# Editing a nanobody against a KTSC domain-containing protein

The target is a KTSC domain-containing protein from the Rhizobium/Agrobacterium group.

Target sequence: MTIRVELRSKLVEAASYEDAAQLMRVYLTNGQMRDYVEVPRTVFEQLVGARSAGHYFMEHIRGRFRHPD

Starting nanobody, with both chains numbered sequentially: QVQLVESGGGSVQAGGSLRLSCAASGSISSLPSMAWFRQAPGKGREGVAVIGSNKLYDDAVKGRFTISQDNAKNTLYLQMNSLKPEDTAMYYCAATTRGGFLLELLFGKEADYWGQGTQVTVSS

The predicted pose of the binder on its target:
Amino acid sequence: MTIRVELRSKLVEAASYEDAAQLMRVYLTNGQMRDYVEVPRTVFEQLVGARSAGHYFMEHIRGRFRHPD
Amino acid sequence: QVQLVESGGGSVQAGGSLRLSCAASGSISSLPSMAWFRQAPGKGREGVAVIGSNKLYDDAVKGRFTISQDNAKNTLYLQMNSLKPEDTAMYYCAATTRGGFLLELLFGKEADYWGQGTQVTVSS
């Protein structure tokens, strides 16, 4: 099961989360897509609920979680 | 204490629509999060949609299903459009008293209250 949310921020257009794999995919407004593994549910929920999804991404996700091998 | 009762299930051909209702015995305004789950034959129960501070959907149903609630009628709804045979399942209403717990309800199945379920059958 995967959840996808449109965030429509300046940097982050959307994000998706697959709970079984703890996999988060971030869709950037420049058309790039970034995958992160070992992401807790709480991190995805905080991104979705943030006042600025772009700021949350920059501060708490980018460079904080491993990419898939 | 809250009791949840689902209704509105039935049989429909692919492409059809159904609207599920979940009537609550207590005020749903005191329940920070409510959700719909489904269980297909031979499979585990899985989250479909959750409503609370946000609305979140299984990607498989997004754009086709809409979760909503009517506090005046004390009822949770699931509008199901463009139904497919793979949507065939027993559908359950669930609720939690804990705020900010959308994903724990949806993925963790951490609900304080569950309904009995209503069957949805979609034929090709």

All structures and outcomes here are computed predictions, and nothing rests on a binding measurement.

1. Y57V + L103V. The binder's Tyr57, in CDR2, only grazes target Thr2, Ile3 and Arg4. Leu103, in CDR3, lies against target Arg41, Phe44 and Glu45, with a backbone hydrogen bond to Glu45. The mutant ranks far better than the starting design and becomes the baseline. Val103 keeps those contacts and adds Ile3, while Val57 forms a backbone-to-backbone hydrogen bond with target Arg4. Binder Asn54 and Leu56 now reach Val5, although Lys62 loses its bond to Arg4. Valine favors an extended backbone and may help CDR2 pair with the target strand, but either edit could be responsible.

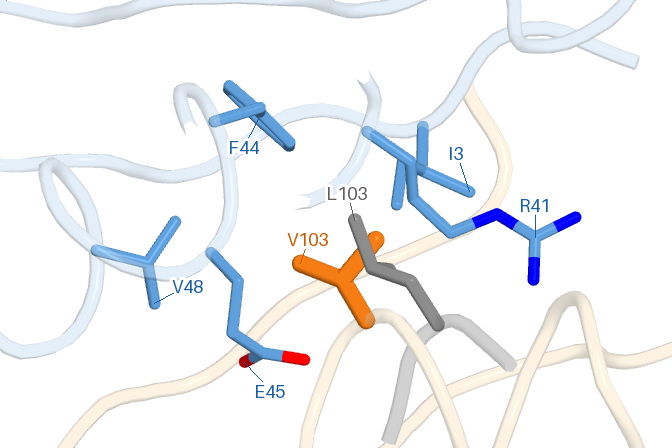
L103V with target Ile3, Arg41, Phe44, Glu45 and Val48; in the close-ups the old side chain is gray, the new one orange and the target blue. In every panel, a dashed line is a polar contact in that particular model; the text counts only contacts that most of the models share.

2. L56A + G108R. Leu56 in CDR2 covers target Ile3, Val5 and Val48, while Gly108 in CDR3 just brushes Arg41. This pair ranks worse. Ala56 makes only glancing contacts, Arg108 gains nothing, and binder Asn54 loses its hold on Val5 and Val48. A methyl group is probably too small for this hydrophobic patch.

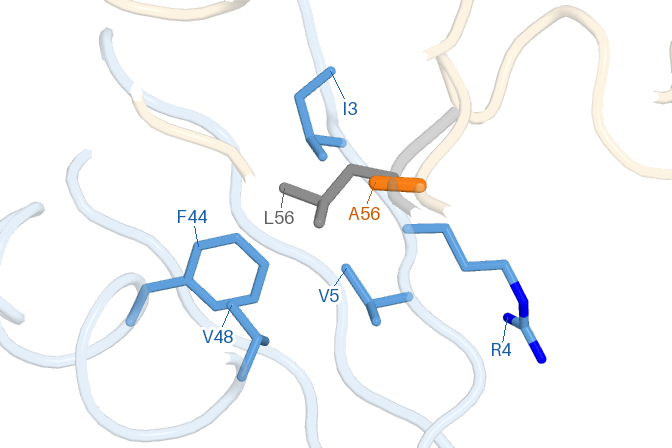
L56A with target Ile3, Arg4, Val5, Phe44 and Val48.

3. L102A + F107Y. In CDR3, Leu102 hydrogen-bonds through its backbone to target Glu45, and Phe107 rests on Met1, Ile3, Tyr17, Asp19 and Arg41. The mutant ranks far worse, with no reliable docking predicted. The added hydroxyl may fit poorly, or the loop may need the bulk of Leu102.

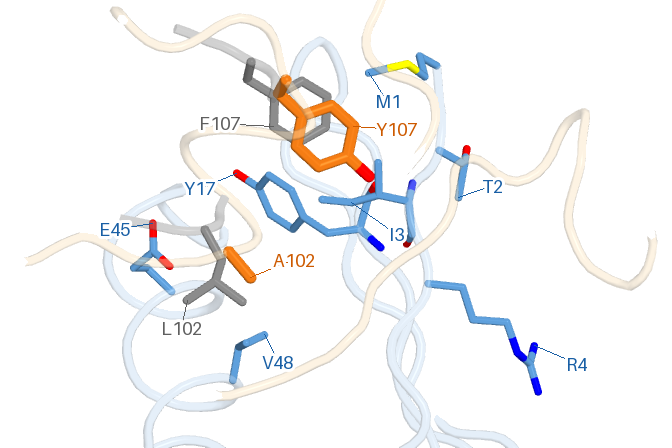
F107Y and L102A, overlaid on the earlier pose, with target Met1 to Arg4, Tyr17, Glu45 and Val48.

4. D58K + F101H. Asp58 in CDR2 sits against target Met1, and Phe101 in CDR3 skims Glu45. Together the edits rank far worse, and the binder's placement becomes uncertain. Reversing the charge near the target's amino terminus could be unfavorable, though the histidine may also contribute.

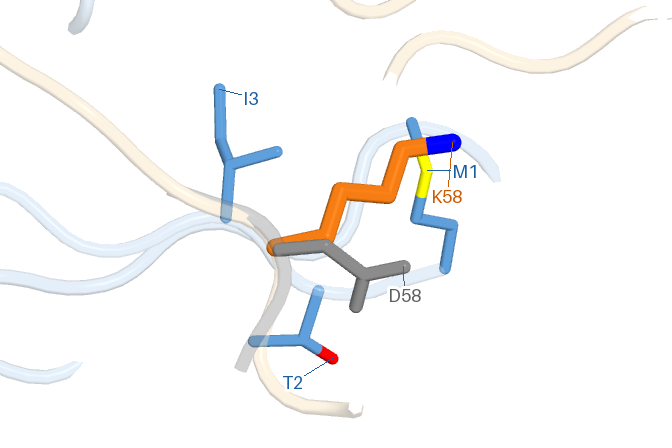
D58K, overlaid on the earlier pose, with target Met1, Thr2 and Ile3.

5. G100S + F107W. Gly100 in CDR3 has only a marginal contact with target Glu45, whereas Phe107 fills the space between Met1, Ile3, Tyr17, Asp19 and Arg41. The result ranks far worse and yields no dependable complex. Tryptophan may be too large for that space, or serine may restrict a turn that needs glycine.

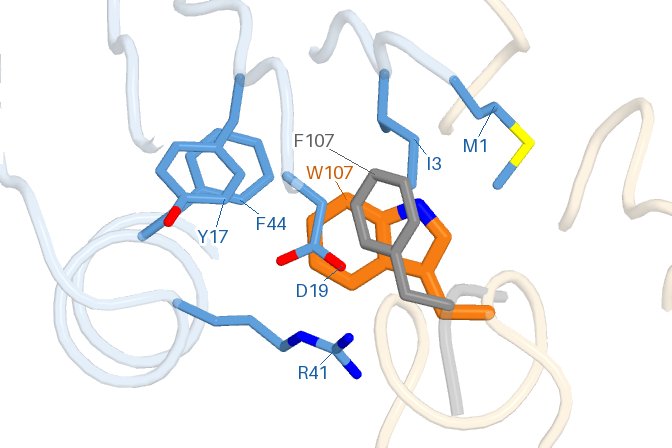
F107W with target Met1, Ile3, Tyr17, Asp19, Arg41 and Phe44.

6. D59E + F107L. Asp59 in CDR2 touches target Thr2 and pairs with it backbone to backbone, and Phe107 spans the site from Met1 and Ile3 to Arg41. The mutant ranks better, so both edits enter the baseline. Glu59 preserves the Thr2 contacts. Leu107 keeps Ile3, Asp19 and Arg41 but gives up Met1 and Tyr17. Binder Val103 leaves Ile3, and Lys109 comes up against the similarly charged Arg41. These contacts do not explain the gain, though leucine may simply fit with less strain.

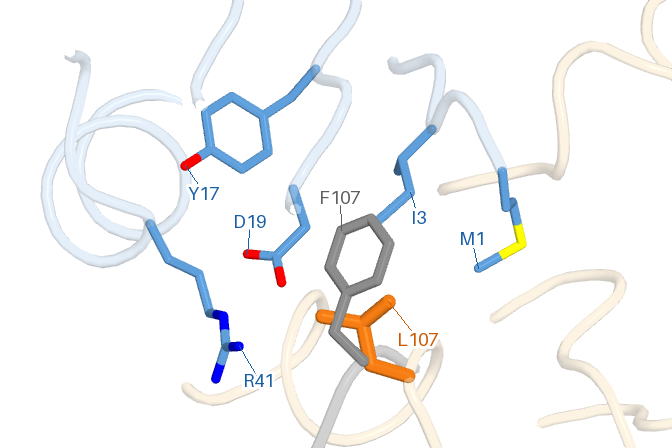
F107L with target Met1, Ile3, Tyr17, Asp19 and Arg41.

7. K55L + L102R. Lys55 in CDR2 lightly touches target Arg4, Val5 and Glu6. Leu102 lies on Val48 and bonds through its backbone to Glu45. This mutant ranks far worse, without a trustworthy binding mode. Arginine would put a charge against hydrophobic Val48, and losing the lysine may remove a weak attraction to Glu6.

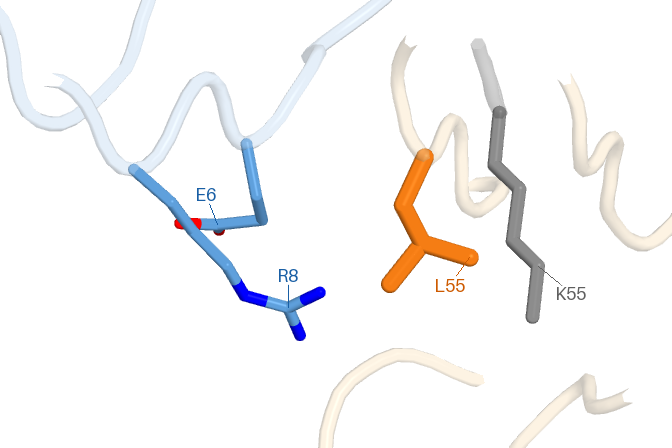
K55L with target Glu6 and Arg8.

8. N54I + L107H. Asn54 in CDR2 contacts target Val5 and hydrogen-bonds to the backbone of Val48, while Leu107 sits among Ile3, Asp19 and Arg41. The combination ranks far worse, and its position on the target is unresolved. Isoleucine has no side-chain hydrogen bond to offer, and histidine brings polarity next to Ile3, so either could be costly.

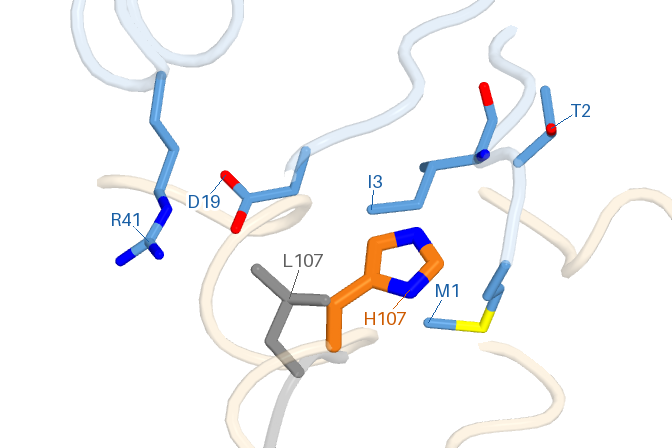
L107H, overlaid on the earlier pose, with target Met1, Thr2, Ile3, Asp19 and Arg41.

9. E59P + G100R. Glu59 pairs its backbone with target Thr2, and Gly100 sits at the fringe of Glu45. No convincing complex emerges, and the mutant ranks far worse. Proline lacks an amide hydrogen and would be expected to disturb the strand pairing. Arginine could also distort CDR3, despite the acidic residue nearby.

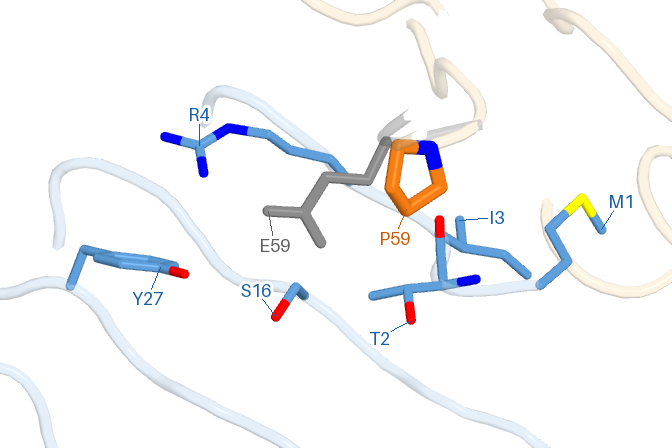
E59P, overlaid on the earlier pose, with target Met1 to Arg4, Ser16 and Tyr27.

10. L56V + L107D. Both leucines touch target Ile3, with Leu56 also on Val5 and Val48, and Leu107 on Asp19 and Arg41. Replacing them ranks far worse and leaves the docking in doubt. Aspartate could in principle pair with Arg41, but it would also face Asp19 and Ile3. Valine may fall short of the patch that Leu56 covers.

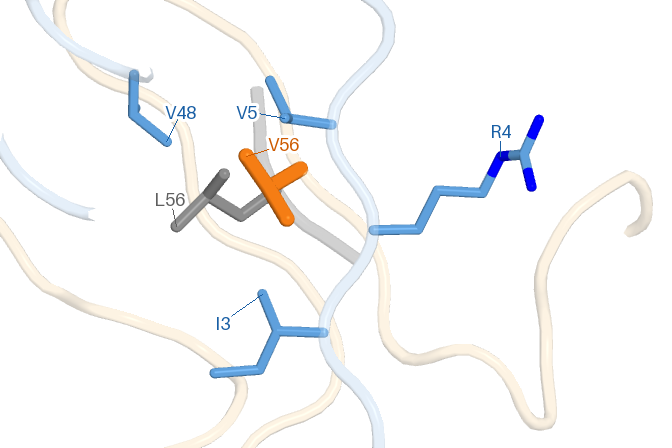
L56V, overlaid on the earlier pose, with target Ile3, Arg4, Val5 and Val48.

11. L56Y + L107F. The same two leucines, on either side of target Ile3, become aromatic. The mutant ranks far worse, with no credible placement. Phe107 was compatible with docking in earlier baselines, so suspicion falls mainly on Tyr56, whose ring may crowd Ile3, Val5 and Val48.

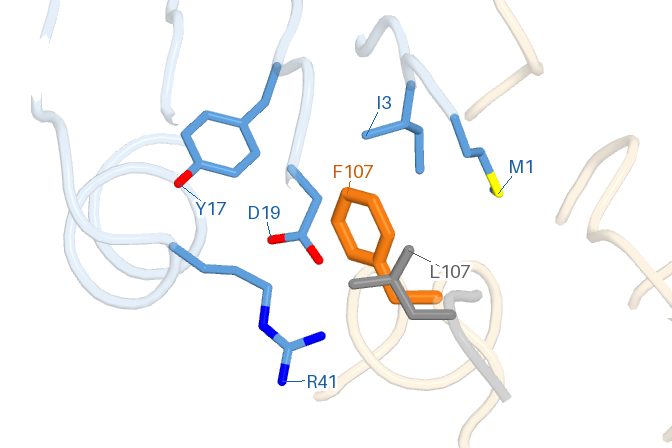
L107F with target Met1, Ile3, Tyr17, Asp19 and Arg41.

12. D58N + F101P. Asp58 contacts target Met1, and Phe101 hardly meets Glu45. This pair ranks far worse, although a complex is still predicted. Asn58 keeps Met1 and Pro101 moves against Glu45, but binder Leu102, Val103 and Glu104 all lose their backbone hydrogen bonds to Glu45. The acidic side chain of Glu104 also lies close to it. Proline probably reshapes the stretch of CDR3 that cradles this glutamate.

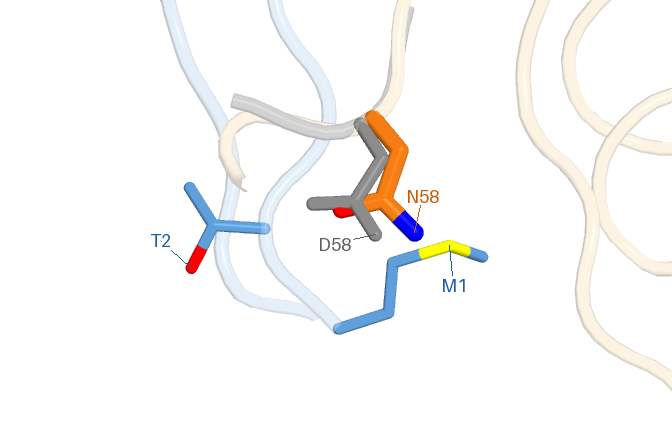
D58N with target Met1 and Thr2.

13. G100L + L107V. Gly100 is at the edge of target Glu45, and Leu107 lies against Ile3, Asp19 and Arg41. The mutant ranks far worse and cannot be placed with confidence. Valine may be too short for the site. Serine, arginine and leucine at 100 have each accompanied uncertain docking, which suggests a need for glycine, although none is tested alone.

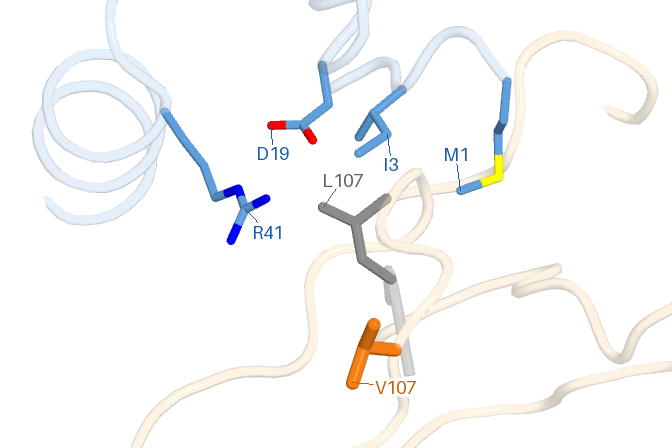
L107V, overlaid on the earlier pose, with target Met1, Ile3, Asp19 and Arg41.

14. V103R + L107Y. Val103 nestles against target Arg41, Phe44 and Glu45, beside the Ile3, Asp19 and Arg41 site of Leu107. With both edits the design ranks far worse and has no well-defined docking. Arg103 would put a long, charged side chain against Phe44 and near Arg41, and Tyr107 may again fit poorly.

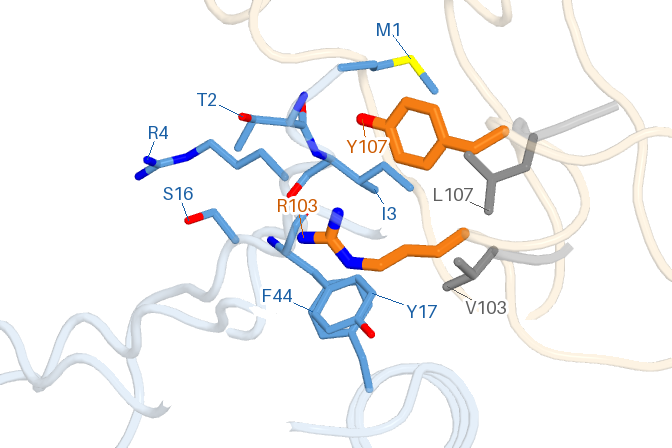
V103R and L107Y, overlaid on the earlier pose, with target Met1 to Arg4, Ser16, Tyr17 and Phe44.

15. N54R + T96D. Asn54 touches target Val5 and bonds to the Val48 backbone, while Thr96, at the base of CDR3, has no persistent target contact. The mutant ranks better and takes over as the baseline. Arg54 lies along Val5, Leu7 and Val48 and hydrogen-bonds to the Leu7 backbone. Binder Val57 settles against Arg4 and Lys109 withdraws from Arg41, though Glu104 sits near Glu45. Arginine's long aliphatic stem and polar tip plausibly suit this surface. Asp96 stays off the target, but an indirect effect on the loop remains possible.

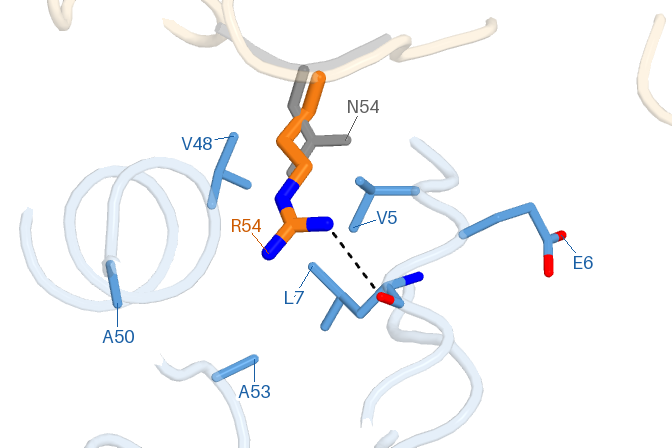
N54R with target Val5, Glu6, Leu7, Val48, Ala50 and Ala53.

16. F101G + E104V. Phe101 grazes target Glu45. Glu104, also in CDR3, forms a salt bridge with Arg41 and a backbone hydrogen bond to Glu45, whose charge it shares. The mutant ranks worse. Val104 keeps only the backbone bond, binder Leu107 loses Arg41, and Lys109 drifts back toward that arginine. The salt bridge seems worth more than relief from the repulsion, although Gly101, still marginal to the interface, may also loosen the loop.

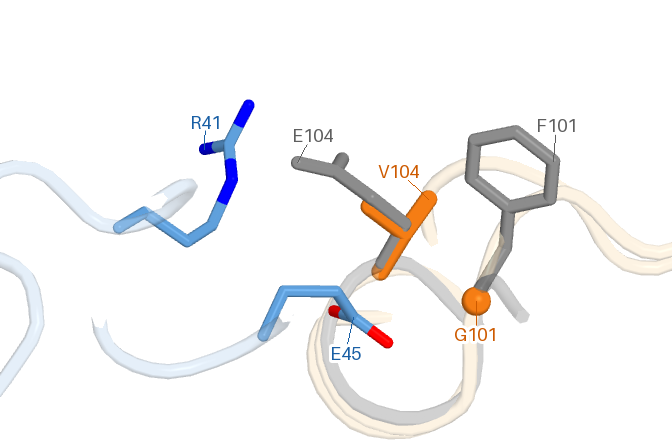
E104V and F101G with target Arg41 and Glu45.

17. D58S + F101W. Asp58 rests on target Met1, and Phe101 makes little contact with Glu45. Against the baseline, this ranks worse. Trp101 presses onto Glu45, but Ser58 only brushes Met1 and Thr2. Binder Leu56 loses Val48, and Val57 loses its packing against Arg4. The larger ring apparently does not make up for a looser CDR2.

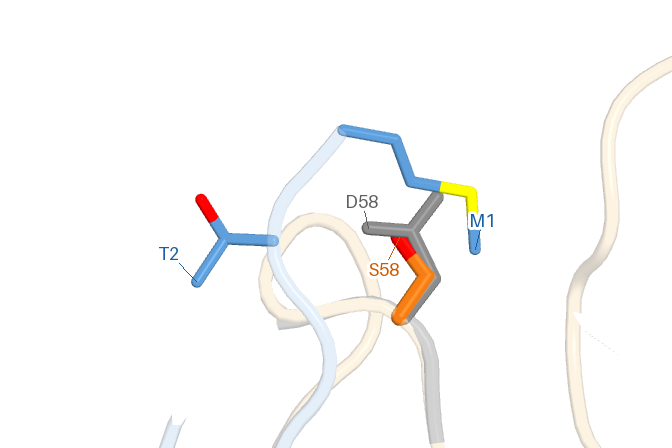
D58S with target Met1 and Thr2.

The best design is mutant 15, which carries N54R + Y57V + D59E + T96D + L103V + F107L. It ranks far better than the start, and its interface is predicted with confidence.

Final sequence: QVQLVESGGGSVQAGGSLRLSCAASGSISSLPSMAWFRQAPGKGREGVAVIGSRKLVDEAVKGRFTISQDNAKNTLYLQMNSLKPEDTAMYYCAADTRGGFLVELLLGKEADYWGQGTQVTVSS

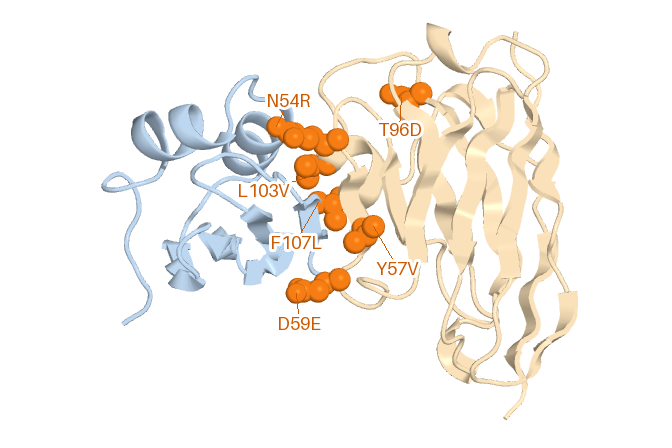
The final complex, with the target pale blue, the binder pale orange and side chains that differ from the start as orange spheres.

The predictions favor a binder that pairs with the target's amino-terminal segment through CDR2 and grips the neighboring helix through CDR3. In CDR2, Val57 and Glu59 supply backbone hydrogen bonds to target Arg4 and Thr2, and Asp58 sits by Met1. Position 56 does best with leucine over Ile3, Val5 and Val48. Position 54 suits a long side chain with a polar tip, such as arginine, that reaches the Leu7 backbone.

In CDR3, the backbone of residues 102 to 104 should stay hydrogen-bonded to target Glu45. The favored side chains are leucine at 102, a compact valine at 103 against Phe44, glutamate at 104 to pair with Arg41, and leucines at 106 and 107 against Ile3. Gly100 and Phe101 are best retained, perhaps for the shape of the loop.

The predictions disfavor proline at 59 or 101, smaller or aromatic residues at 56, arginine at 102 or 103, and replacement of Asp58. At 107, phenylalanine is tolerated, but polar, shorter or still bulkier side chains appear only in poorly ranked mutants. Because every mutant carries two edits, these single-position preferences remain inferences.